Client: How can a nanobody grip a site where aromatic side chains sit among glycine-containing loops? The target is a DUF6318 domain-containing protein from Actinomyces.

Target sequence: MDEESARGATGSVQYFLELYRYAYMTGDTTELAAMSEDGCVFCNSVVDRVNQLHKDGGWAQKWDQTVTNVRYYDKLEGYDYSRIEATIDYGEMTSYSGGTWKATTVPPTEGQKIRFAIRYTNGRWMIREGEVLS

Starting nanobody: QVQLVESGGGSVQAGGSLRLSCAASGSDIYVIIMGWYRQAPGKQRELVAAINSDEITNYADFVKGRFTISRDNAKNTVYLQMNSLKPEDTAVYYCKALLKLSRSSKEEYNYWGQGTQVTVSS

Predicted complex (target, then binder):
Amino acid sequence: MDEESARGATGSVQYFLELYRYAYMTGDTTELAAMSEDGCVFCNSVVDRVNQLHKDGGWAQKWDQTVTNVRYYDKLEGYDYSRIEATIDYGEMTSYSGGTWKATTVPPTEGQKIRFAIRYTNGRWMIREGEVLS
Amino acid sequence: QVQLVESGGGSVQAGGSLRLSCAASGSDIYVIIMGWYRQAPGKQRELVAAINSDEITNYADFVKGRFTISRDNAKNTVYLQMNSLKPEDTAVYYCKALLKLSRSSKEEYNYWGQGTQVTVSS
Repeated sequence: MDEESARGATGSVQYFLELYRYAYMTGDTTELAAMSEDGCVFCNSVVDRVNQLHKDGGWAQKWDQTVTNVRYYDKLEGYDYSRIEATIDYGEMTSYSGGTWKATTVPPTEGQKIRFAIRYTNGRWMIREGEVLS
Repeated sequence: QVQLVESGGGSVQAGGSLRLSCAASGSDIYVIIMGWYRQAPGKQRELVAAINSDEITNYADFVKGRFTISRDNAKNTVYLQMNSLKPEDTAVYYCKALLKLSRSSKEEYNYWGQGTQVTVSS
């Protein structure tokens, strides 16, 4: 994933998705934030939601997730970032609130697409932005 | 019928240690979260520590570094190792569990233990 190539970019997005789940489970956003650019609204909203969940002792149960397809798009003229479209299957996601341990459950989702804007900076791929497409 | 049975409370001098345990009884239950709350006289019940089925732990700020929570899933039992106890830790400690009455059930229930007294003398 540290190669400046389509394979390296793809590996970095897959790793970001693993850190996404890890952050929800543990409250530890350090590694997710470290590969995210400061201006990434998607990334910052994940950090905020994770911190809110864990503030009073809540957490998420580990959920099943599988990246079923990844498509790499080279930089367009005039742009300094590449794009990755990932297709992901998610199992049921359950989180528990702090204090009350009240469950919030999101049903399984198949074929969710997320588009990432990524760029190679200082020897590694950084997530510039993310957008859930459908 | 599900019951939570606490043990391990008692009196110790400041700086001492106690180990609390709590077992959830019941056939075919699935324990999602177990943990400990405490309540001193005239105060609200407050979380001390909790541990989930993935063994991810959560500690209240006032007890981090002194207490360790662990679980034995085969026995549906949670333990709280309490070290470096202070008089401020004096309270009734309650076990709490969130569980399903069977693995295939969708319904989740909260249960409380009866409480065990912890007294820390200066």

Consultant: Rings offer nonpolar surface to cover, while exposed backbone offers hydrogen bonds. Initially, the binder's I32, I33, A50, N52 and L98 lie against the target's W59, Y96 and W101, and its Y37, N58 and K96 bond to loop backbone. Numbering is sequential along each chain. Every structure and binding effect here comes from calculation, not experiment.

Client: What does D54N/N110S do to the nanobody?

Consultant: Predicted affinity is essentially unchanged, so the start remains the reference. CDR2 position 54 loses its charge but still only grazes the target's M25 and K62, now also A60 and Q61. In CDR3, serine gives up faint contact with target T100 and W101. Some packing on target W59 and Y96 also lapses, at no evident net cost.

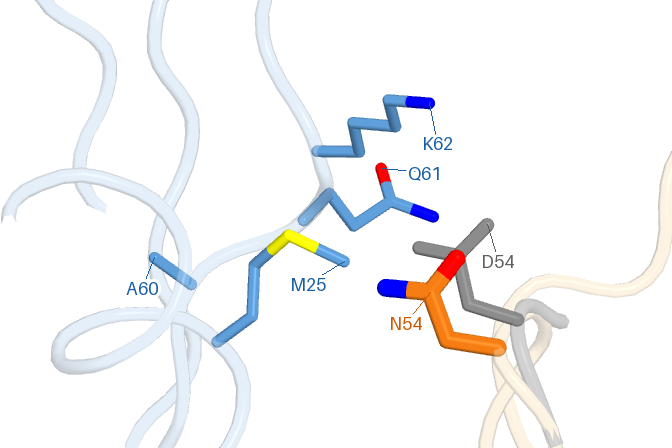
Close-up of D54N near target M25, A60, Q61 and K62, with old side chains gray, new ones orange and target residues blue throughout. In every panel, a dashed line is a polar contact in that particular model; some don't hold up in repeat predictions, and the text doesn't count them.

Client: And I33T/D54E?

Consultant: It underperforms in silico, with no reliable pose. I33, in CDR1, touches all three target rings, so smaller, polar threonine probably covers them poorly, though the longer acid at 54 may contribute.

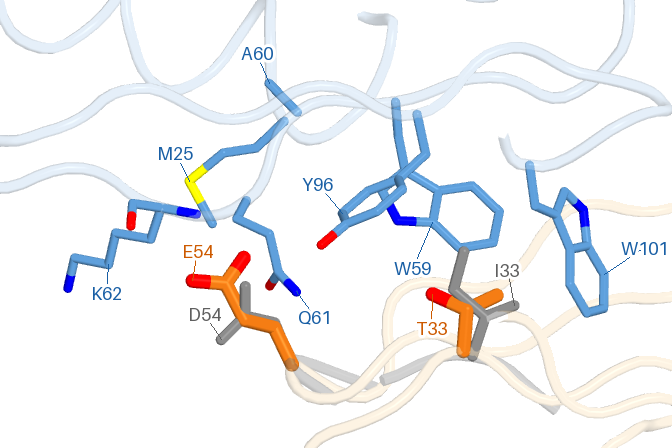
Close-up of I33T/D54E, with target M25, W59, K62, Y96 and W101.

Client: How about E108R, in CDR3?

Consultant: Predicted affinity is higher, making this the reference. Glutamate hydrogen-bonds to target Y96 and rests against it; arginine keeps a bond there but packs on target A103. Its reach may suit this strand surface. Binder D54 also settles against target M25.

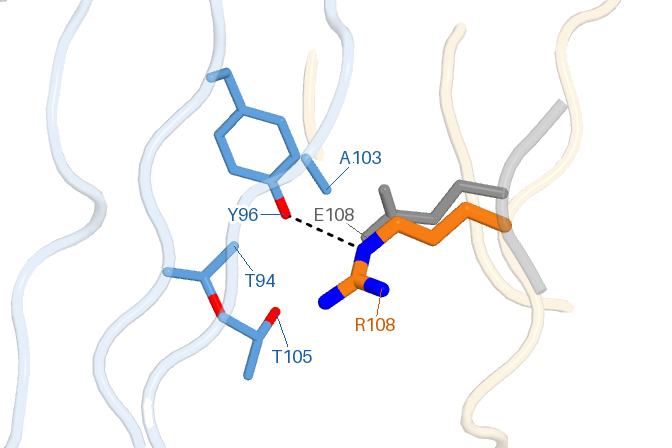
Close-up of E108R, with target T94, Y96, A103 and T105.

Client: What about N110Q?

Consultant: It performs on a par in silico and is not adopted. Asparagine only skims target W101, whereas the longer glutamine bonds to target T100's backbone. Meanwhile, binder N58 loses its packing on target W59, possibly offsetting that gain.

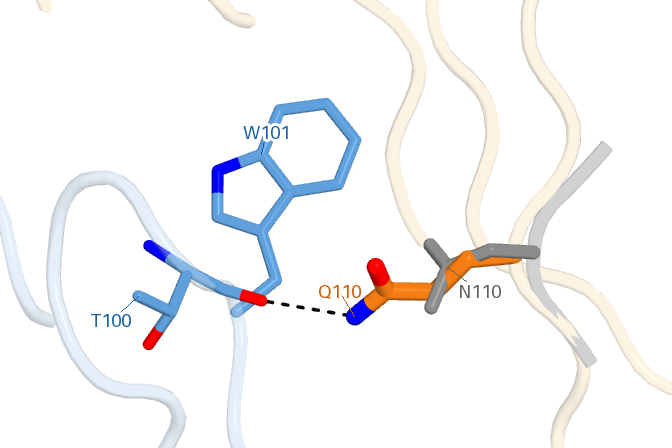
Close-up of N110Q, with target T100 and W101.

Client: How does I32K/L98I fare?

Consultant: Predicted affinity is far lower, and the binder cannot be placed confidently. I32 in CDR1 and L98 in CDR3 both lie on target Y96, with L98 also covering W101. Added charge at one position or shifted branching at the other could spoil that nonpolar fit.

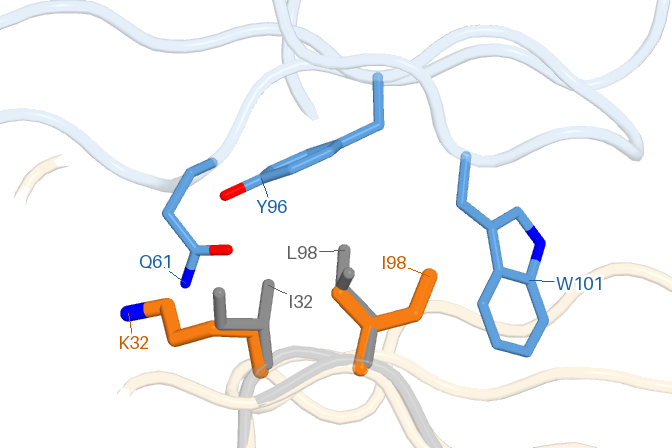
Close-up of I32K/L98I, with target Q61, Y96 and W101.

Client: And I32L/R103K/N110Q?

Consultant: This mutant outperforms the reference by a wide margin in silico and replaces it. Leucine only brushes target Q61 and Y96, where isoleucine packed on Y96. Neither residue at binder position 103 makes lasting contact, and Q110 again bonds to target T100's backbone. Since N110Q alone is neutral, the other substitutions or the combination presumably matter, but the contacts don't show how.

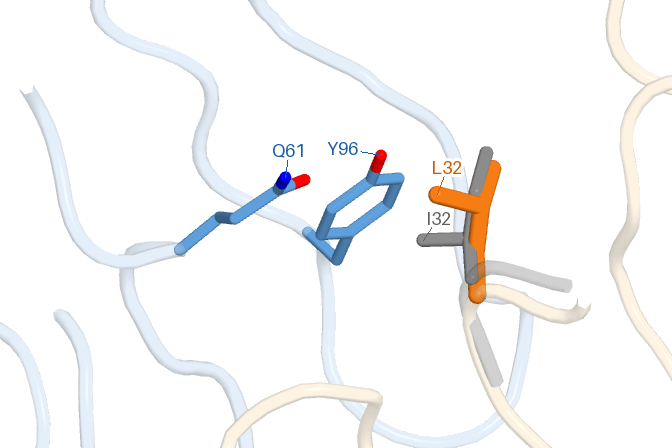
Close-up of I32L, with target Q61 and Y96.

Client: What happens with I56W/N58H, in CDR2?

Consultant: It underperforms badly in silico, yielding no trustworthy pose. I56 rests on the target's helix at T26, while N58 bonds to target G57's backbone and lies against W59. Tryptophan may be too bulky, or histidine may misplace the bond.

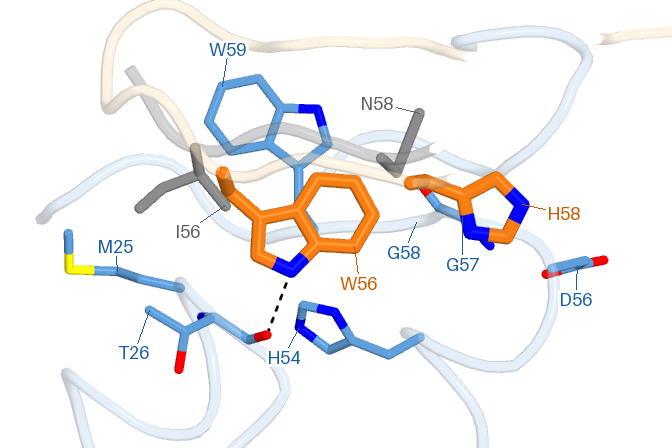
Close-up of I56W/N58H, with target M25, T26, G57, G58 and W59.

Client: And N52Y/T57L, in the same loop?

Consultant: Predicted affinity falls steeply, and the pose is uncertain. N52 sits against target W59, which T57 scarcely reaches. The larger replacements could crowd that ring or distort CDR2.

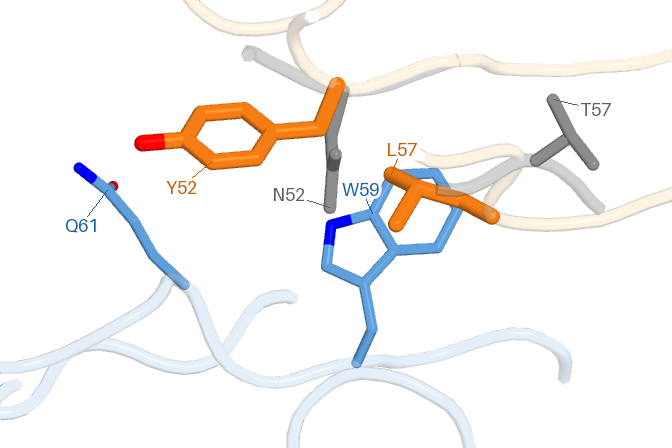
Close-up of N52Y/T57L, with target W59 and Q61.

Client: What does N58Q/K96R give?

Consultant: Higher predicted affinity, and a new reference. Glutamine retains the bond to target G57's backbone and the packing on G57 and W59. Arginine, in CDR3, retains lysine's bond to target G99's backbone and its contact with W101. Binder Y37 loses its G99 bond, and A50 its W101 packing. Longer side chains with similar chemistry may fit better, but neither can be credited alone.

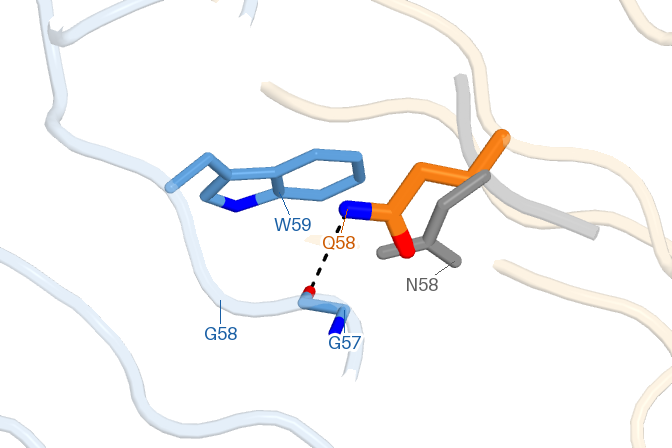
Close-up of N58Q, with target G57, G58 and W59.

Client: How about G35E/I51Y/S53N?

Consultant: In silico it underperforms severely, without a dependable pose. The original residues lie just at the edge of target W101, W59 and Q61, respectively. Every replacement is larger, so crowding or disturbed nanobody folding is plausible.

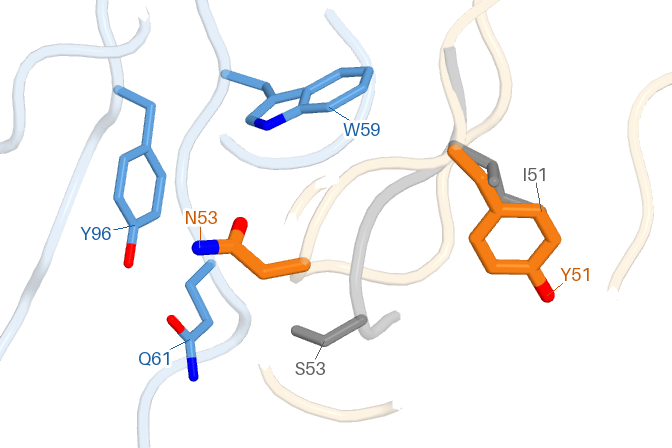
Close-up of I51Y and S53N, with target W59, Q61 and Y96.

Client: And Q58A?

Consultant: Predicted affinity is much lower, and no clear pose emerges. Alanine's methyl cannot replace glutamine's bond to target G57 and offers W59 little surface. This suggests the amide matters, consistent with asparagine also serving here.

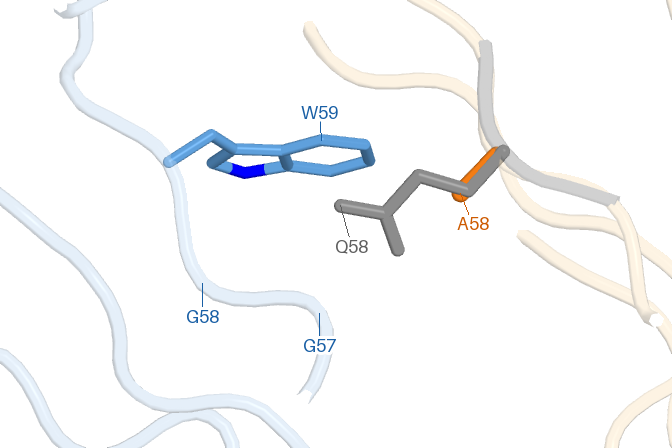
Close-up of Q58A, with target G57, G58 and W59.

Client: What about L32R?

Consultant: It underperforms heavily in silico, leaving the placement unresolved. Leucine's light touch on target Q61 and Y96 doesn't explain so large an effect. Together with the lysine-containing mutant, it suggests that a long, positive side chain fits poorly here.

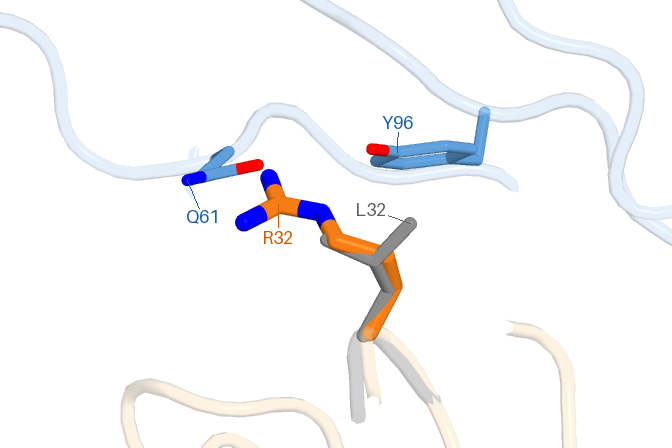
Close-up of L32R, with target Q61 and Y96.

Client: How does T57N do?

Consultant: Predicted affinity drops sharply, and the binder shifts position. Threonine hardly meets target W59, and asparagine makes no stable contact. Threonine's branched shape may support CDR2, which would also fit the mutant carrying leucine here.

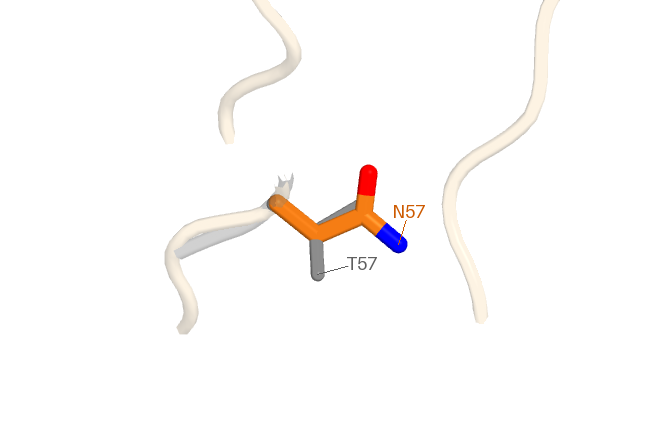
Close-up of T57N, with no target residue near enough to be drawn.

Client: And I51L/I56G/A97G?

Consultant: This mutant greatly underperforms in silico and has no settled pose. Glycine removes the I56 side chain that packs on target M25 and T26. I51 and A97 only skirt target W59 and W101, respectively, but changing them could loosen the binder's structure.

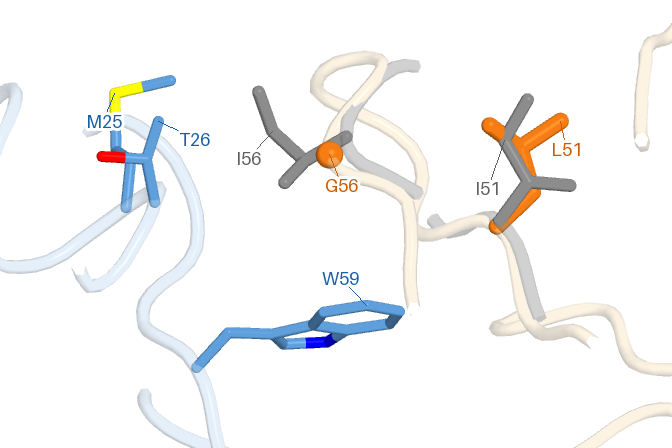
Close-up of I51L and I56G, with target M25, T26 and W59.

Client: What does A50G do?

Consultant: Predicted affinity is far lower, with no convincing pose. Alanine's methyl, in CDR2, lightly touches target W59 and W101. Removing it may leave a gap between the rings or make the backbone too flexible.

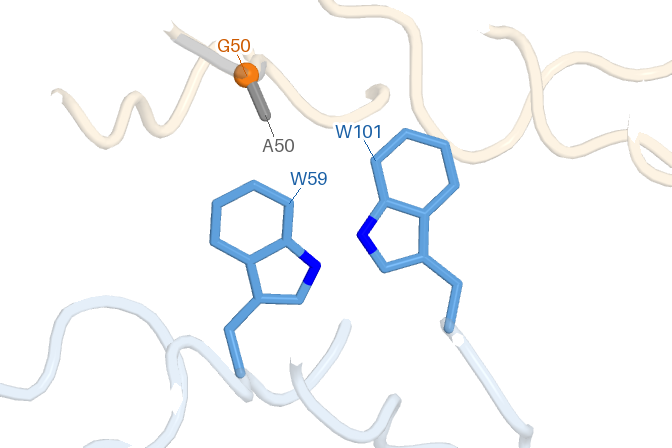
Close-up of A50G, with target W59 and W101.

Client: Which design comes out best, and what does this target want?

Consultant: The best is I32L/N58Q/K96R/R103K/E108R/N110Q, with a confidently modelled interface and far higher predicted affinity than the start.

Final sequence: QVQLVESGGGSVQAGGSLRLSCAASGSDIYVLIMGWYRQAPGKQRELVAAINSDEITQYADFVKGRFTISRDNAKNTVYLQMNSLKPEDTAVYYCRALLKLSKSSKERYQYWGQGTQVTVSS

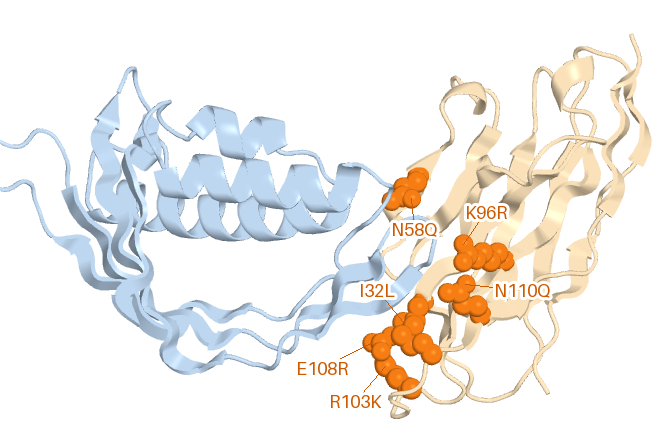
The final complex, with the target pale blue, the binder pale orange and side chains that differ from the start as orange spheres.

Consultant: The predictions favor nonpolar cover for the target's W59, Y96 and W101 from binder I33 and L98, with N52 beside W59. Binder I56 packs on target M25 and T26, and D54 meets M25 and bonds to K62's backbone.

Around this core, they favor long hydrogen-bonding side chains: binder Q58, R96 and Q110 reach the backbone of target G57, G99 and T100, respectively, while R108 bonds to Y96. Only arginine at 108 shows a gain in isolation.

They also favor keeping binder A50, T57 and an aliphatic residue at 32, however light their contacts. Avoid positive charge at 32, removing the amide at 58 and, less certainly because those substitutions come in groups, bulky aromatics in CDR2.